Scientist: The target is an ArsR DNA-binding transcription regulator from Corynebacterium, with this sequence: MTSRDAHAQDDQVHGHGSAQDAPAQLCALSDDWSETFRLLGDPTRLRLLTLLHYEGPGTLSMSELADRAGVKTATASAALRLLTTAGIVTATRDGRMMRYALTDERVHRLLHHLGGTHAH

The binder is a nanobody, starting as: QVQLQESGGGLVQPGGSLRLSCAASGFTSNIPYQSWVRQAPGEGREWVSSIWARSGSTYYADSVKGRFTIARDNVKNTLYLLMDSLKSDDTAVYYCARYSKTASGQIEAYWGQGTQVTVSS

Predicted structure:
């Protein structure tokens, strides 16, 4: 179950299927959400994602994220690396600085639905 | 080689309009997640607007809602920012960003060099 391909695109629109297909579709959906919720279920990772959602993509650096999340830089770095490996966050170089973006649309929609807002 | 090039900036009076363009070349993959970010002198970067390629959903910073419109032309592979009712606070260098999956499934970020927008009376 955990061997699911992380590079699969999340462009599958859940449509309707026959009643015969429903249980299999529910199990596949459950597996996919389980992996996502495992990644989101950490207080530090979720806090960093909320900050990225609020400030928008390409605005915050590592040190800014760590400061605002109230964690040590090493802690933020480890969390961001995990999220980047999972494809939820993308790092980009801006001179000597790395900036981060929430680039997973499902996670973005989830945070927005949970009442997260964008700055300004 | 992958490149993003912004254009369309310039000097405009308050209340004026501009259309920024971000032409992409060298991309062969799916429609990306794209955004505009701006930076005024002596300030940090400020997110302006984003468009999610798969859903077509658009999002705007509160400071630009109702005045700016993000749009894409998939045929020309060009991202636009239509800016109306410009204010002096909109003066900044505007950067486009593109987040696309590579063939390996990794998401990589690409940035243009920026285009200057100056709003002054």
């Amino acid at each position: 179950m955990t061997s699911r391909d992380a590079h699969a695109q999340d462009d599958q629109v859940h449509g309707h299927g026959s009643a015969q297909d429903a249980p299999a579709q529910l199990c596949a959906l459950s597996d996919d959400w389980s992996e996502t919720f495992r990644l989101l279920g950490d207080p530090t990772r979720l806090r960093l994602l909320t900050l990225l959602h609020y400030e928008g993509p390409g605005t915050l650096s590592m040190s800014e994220l760590a400061d605002r999340a109230g964690v040590k830089t090493a802690t933020a770095s480890a969390a961001l690396r995990l999220l980047t490996t999972a494809g939820i966050v993308t790092a980009t170089r801006d001179g000597r600085m790395m900036r981060y973006a929430l680039t997973d649309e499902r996670v973005h929609r989830l945070l927005h639905h949970l009442g997260g807002t964008h700055a300004h | 080689q992958v490149q993003l090039q912004e254009s369309g900036g310039g000097l405009v009076q308050p209340g004026g309009s501009l259309r920024l363009s971000c032409a992409a070349s060298g991309f062969t993959s799916n429609i990306p997640y794209q955004s505009w970010v701006r930076q005024a002198p002596g300030e940090g970067r400020e997110w302006v607007s984003s468009i999610w390629a798969r859903s077509g959903s658009t999002y705007y910073a509160d400071s630009v809602k109702g005045r700016f419109t993000i749009a894409r032309d998939n045929v020309k592979n060009t991202l636009y920012l239509l800016m109306d009712s410009l204010k002096s606070d909109d003066t900044a260098v505007y950067y486009c960003a593109r987040y696309s999956k590579t063939a390996s499934g990794q998401i990589e970020a690409y940035w243009g060099q920026g285009t200057q927008v100056t709003v002054s009376s």

Where does it sit?

Colleague: It covers the target's loop around P57, the strands carrying T90 and A101, the stretch from T103 to helical H108, and the tail around H118. The structures and binding effects here are computed predictions, not experimental findings. Each candidate is compared with its parent, the best design so far.

Scientist: What does S50->Q do in the binder's CDR2?

Colleague: S50 only grazes target P57. The substitution is predicted to be damaging. No reliable pose emerges, so contacts cannot explain why.

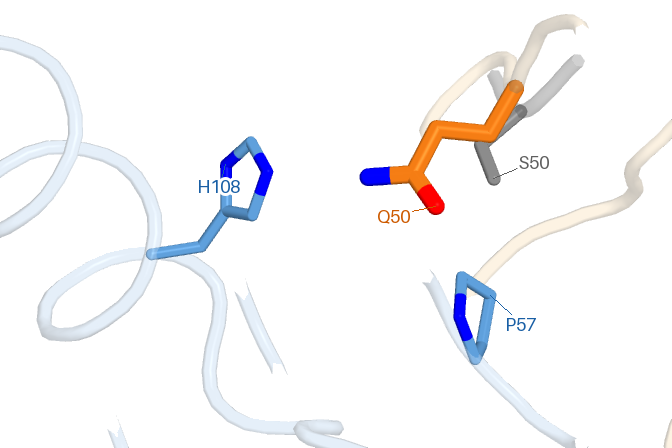
S50->Q near target P57 and H108, with the old side chain gray, the new one orange and target residues blue. The close-ups each come from a single predicted structure, whose polar contacts are dashed; only those that persist from model to model count as bonds in the text.

Scientist: And W52->K with Y59->L, also in CDR2?

Colleague: W52 lies against target T103, D104, E105 and H108, and Y59 against H108, H112 and H118. Predicted binding is greatly reduced. The binder cannot be placed with confidence; losing aromatic surface may be responsible, but the two effects are not separable.

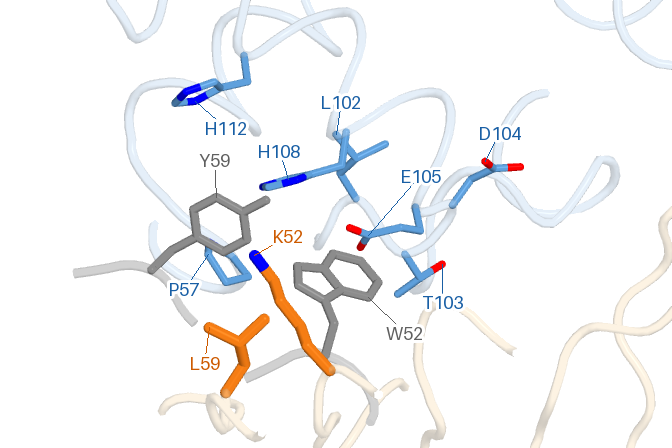
W52->K and Y59->L beside target T103, E105, H108 and H112.

Scientist: What about K101->L in CDR3?

Colleague: K101 has no consistent target contact. Leucine is expected to reduce affinity sharply. There is no dependable pose, and the cause is unclear.

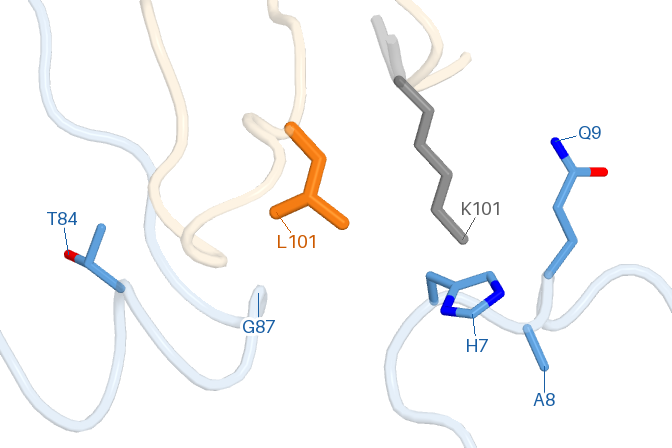
K101->L, overlaid on the parent's pose, with target T84 and G87.

Scientist: Suppose P32->V in CDR1 accompanies S50->Q and R54->S in CDR2?

Colleague: P32 has no stable partner, while S50 and R54 brush target P57 and E105, respectively. The combination is predicted to be advantageous and becomes the parent. Q50 rests on P57, V32 grazes target T103, and S54 still brushes E105. Binder Y33 gains a hydrogen bond to the target's L102 backbone, though binder Y99 and W111 lose some packing. Since glutamine alone fares worse, its effect probably depends on the accompanying substitutions.

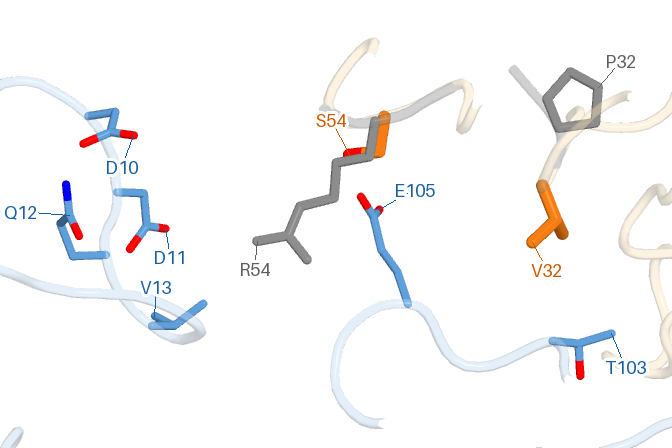
R54->S and P32->V with target T103 and E105.

Scientist: How does I107->Y in CDR3 fare?

Colleague: I107 contacts target T90 and T103, with a backbone hydrogen bond to T90. Predicted binding is reduced. Tyrosine keeps the packing but loses that bond, perhaps because its bulk shifts the backbone.

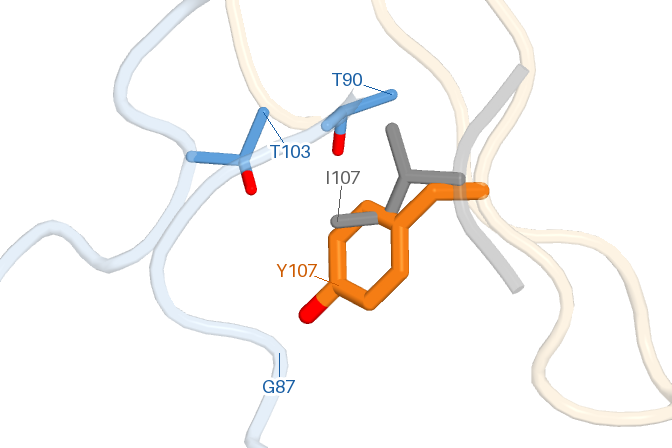
I107->Y beside target G87, T90 and T103.

Scientist: And Q50->S together with S100->D and I107->P?

Colleague: Q50 meets target P57, I107 holds T90 and T103, and S100 in CDR3 has no regular contact. This candidate is predicted to be harmful. S50 only skims P57, P107 retains just the T90 packing, and binder A109 leaves target T92. Proline lacks a backbone NH, which might explain the missing hydrogen bond, but no substitution is isolated here.

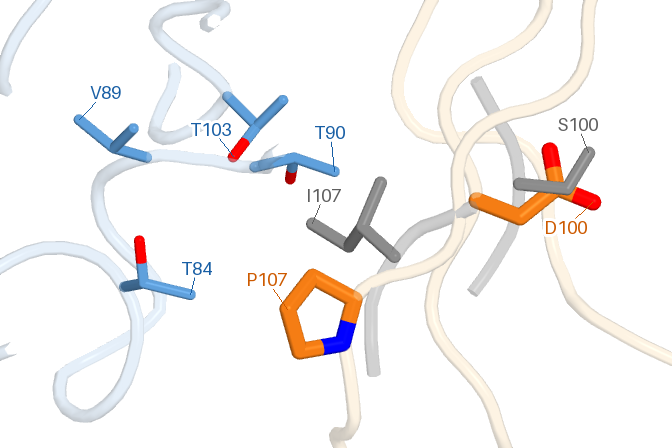
I107->P and S100->D near target T90 and T103.

Scientist: What happens with W52->F?

Colleague: The tryptophan spans target T103, D104, E105 and H108. Phenylalanine is expected to reduce affinity greatly. It reaches only E105 and H108, suggesting that one ring is too small. CDR3 contacts shift too: Y99 trades target P57 for T103, which I107 loses.

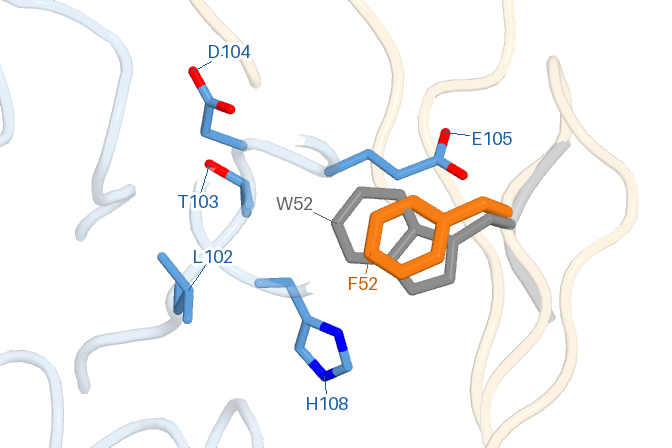
W52->F against target T103, D104, E105 and H108.

Scientist: And S57->D in CDR2?

Colleague: Binder S57 lightly touches target E105. Aspartate is predicted to be tolerated, with little change, so the parent stays. It forms a salt bridge with target R109 but sits near the negative E105, and those effects plausibly cancel.

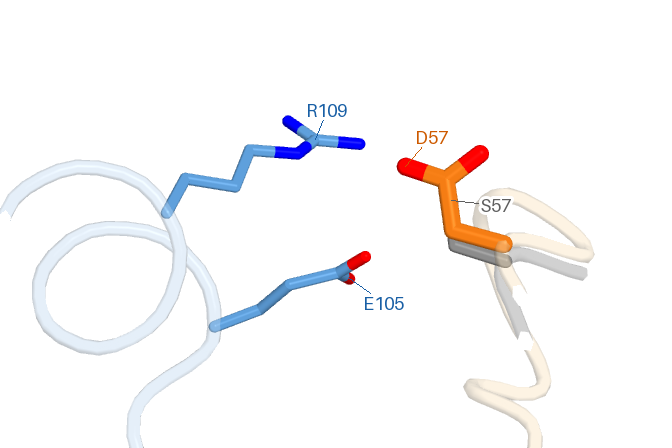
S57->D with target E105 and R109.

Scientist: What does W52->Y do?

Colleague: Again, W52 covers target T103 through E105, plus H108. Tyrosine is predicted to be very damaging. It keeps E105 and H108 and hydrogen-bonds to the latter, but loses T103 and D104, while binder Y99 and I107 shed contacts. The added bond apparently cannot replace the indole's breadth.

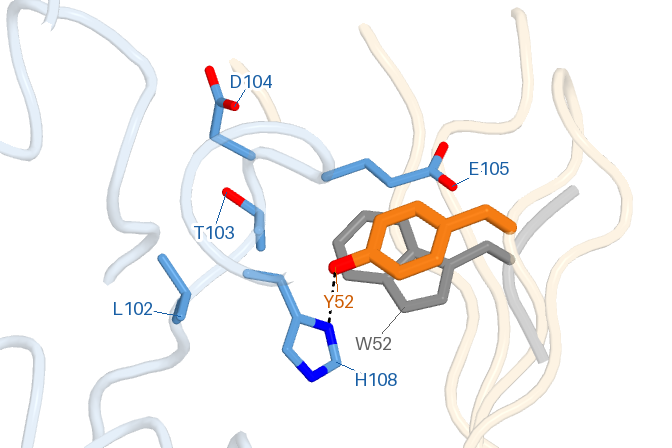
W52->Y against target T103, D104, E105 and H108.

Scientist: How about Q50->V, W52->K and S55->Y together?

Colleague: Q50 leans on target P57, W52 occupies its usual patch, and S55 hydrogen-bonds to target E105. Predicted binding is much reduced, and the pose is uncertain. Losing tryptophan is a likely contributor, given the single substitutions there, though the others may matter.

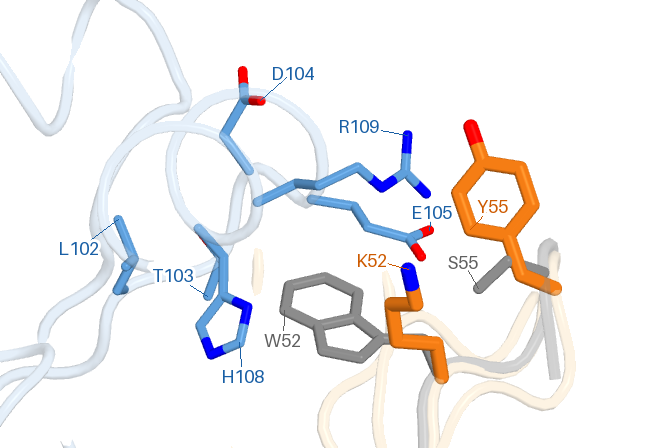
W52->K and S55->Y, overlaid on the parent's pose, near target E105, H108 and R109.

Scientist: What about Y33->A in CDR1?

Colleague: Y33 sits against target P57 and T103 and hydrogen-bonds to the L102 backbone. Alanine is expected to enhance affinity and is carried forward. It makes no lasting contact itself, but binder Y99 regains target T103, and W111 regains target T92. Removing the bulky ring may let those residues settle closer.

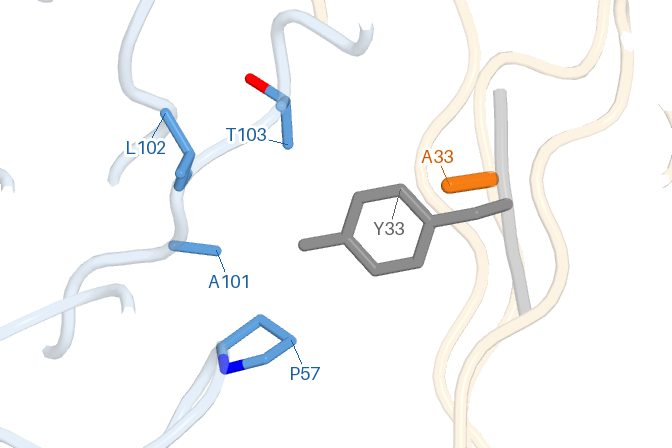
Y33->A near target P57, L102 and T103.

Scientist: And S54->R on that parent?

Colleague: S54 just brushes target E105. Predicted binding is essentially unchanged, so serine stays. Arginine also only grazes E105, probably too peripherally for its opposite charge to count.

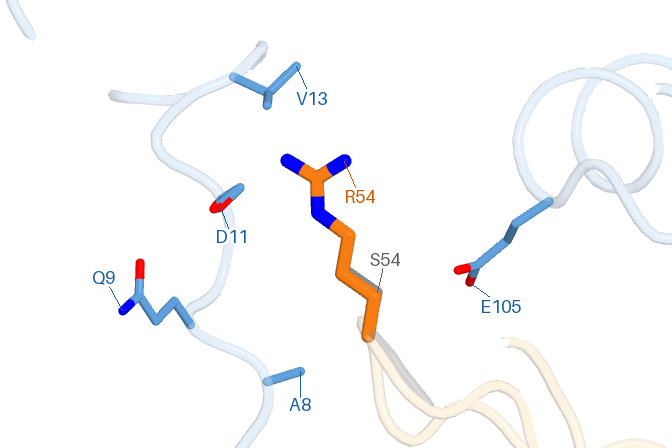
S54->R, with the parent overlaid on the new pose, near target D11 and E105.

Scientist: What if W52->F accompanies S54->R?

Colleague: W52 still covers target T103, D104, E105 and H108, with S54 at the edge of E105. The pair is predicted to be harmful. F52 loses T103 and D104, and R54 finds no steady partner. Since arginine alone changes little, the smaller ring is the likely cause.

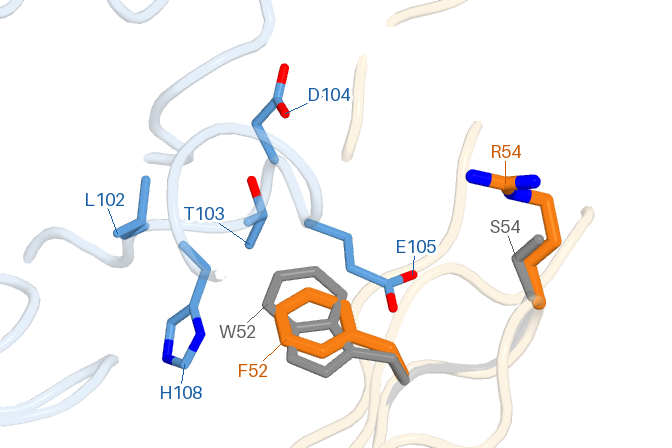
W52->F and S54->R with target T103, D104, E105 and H108.

Scientist: How does A33->L with Q50->G fare?

Colleague: A33 has no persistent contact, and Q50 now only skims target P57 and L102. Predicted binding is improved, making this the parent. L33 packs against P57, while G50 has no stable contact. Binder D62 gains a backbone hydrogen bond with target A119, and W111 loses its T92 packing. Glycine may leave room for leucine to meet the nonpolar proline ring, but neither substitution can be credited alone.

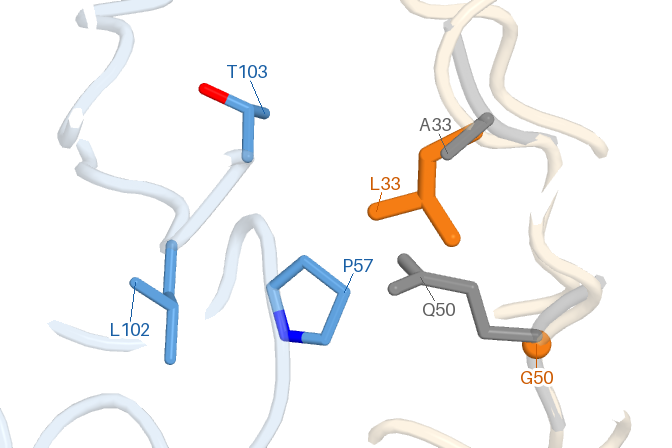
A33->L and Q50->G near target P57, L102 and T103.

Scientist: And W52->S with Y59->L?

Colleague: W52 holds its patch around target E105, and Y59 lies against target H108 and H118. This candidate is predicted to be severely damaging. No trustworthy pose results, plausibly because both aromatic surfaces are gone.

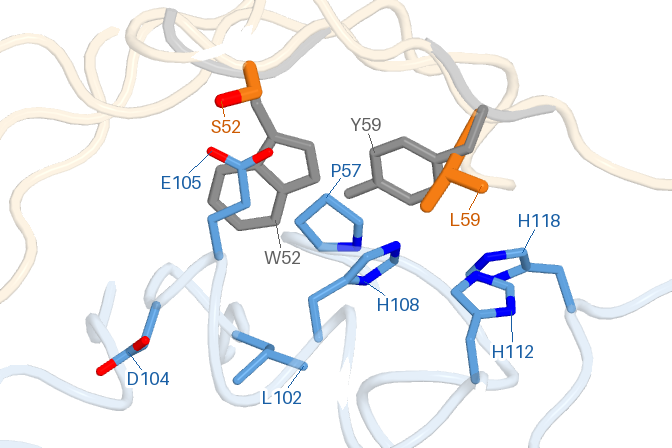
W52->S and Y59->L, overlaid on the parent's pose, near target E105, H108 and H118.

Scientist: Which candidate ranks highest overall?

Colleague: The one carrying P32->V, Y33->L, S50->G and R54->S relative to the start. Its predicted binding is greatly improved, and its interface is modelled with confidence. Its sequence is: QVQLQESGGGLVQPGGSLRLSCAASGFTSNIVLQSWVRQAPGEGREWVSGIWASSGSTYYADSVKGRFTIARDNVKNTLYLLMDSLKSDDTAVYYCARYSKTASGQIEAYWGQGTQVTVSS

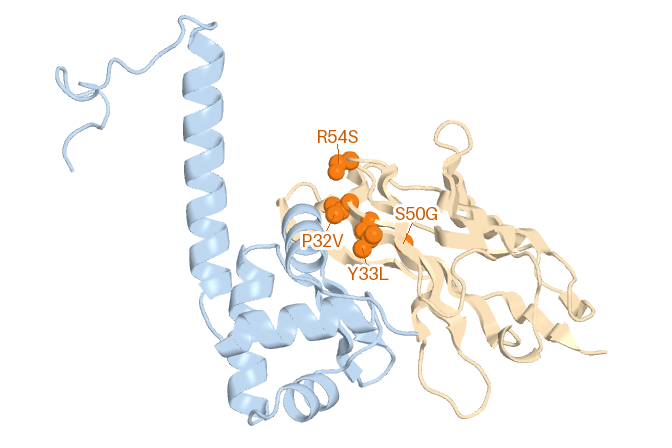
The whole final complex, with the target pale blue, the binder pale orange and side chains that differ from the start as orange spheres.

Scientist: So what does this target want from a binder?

Colleague: The predictions most clearly favor tryptophan at binder position 52, broad enough to span target T103 to H108. They also favor leucine at 33 against target P57, paired with glycine at 50, and isoleucine at 107 against target T90. Positions 54 and 57 tolerate the charged residues tried.

Other modelled contacts are not tested individually. Binder V32 meets target T103, the aromatic W47, Y59, Y99 and W111 cover the target's P57 loop, histidines and strands, S55 hydrogen-bonds to target E105, and R45 forms a salt bridge with target D94.

The predictions argue against smaller side chains at 52, even aromatic ones, tyrosine at 33 or 107, and leucine in place of K101.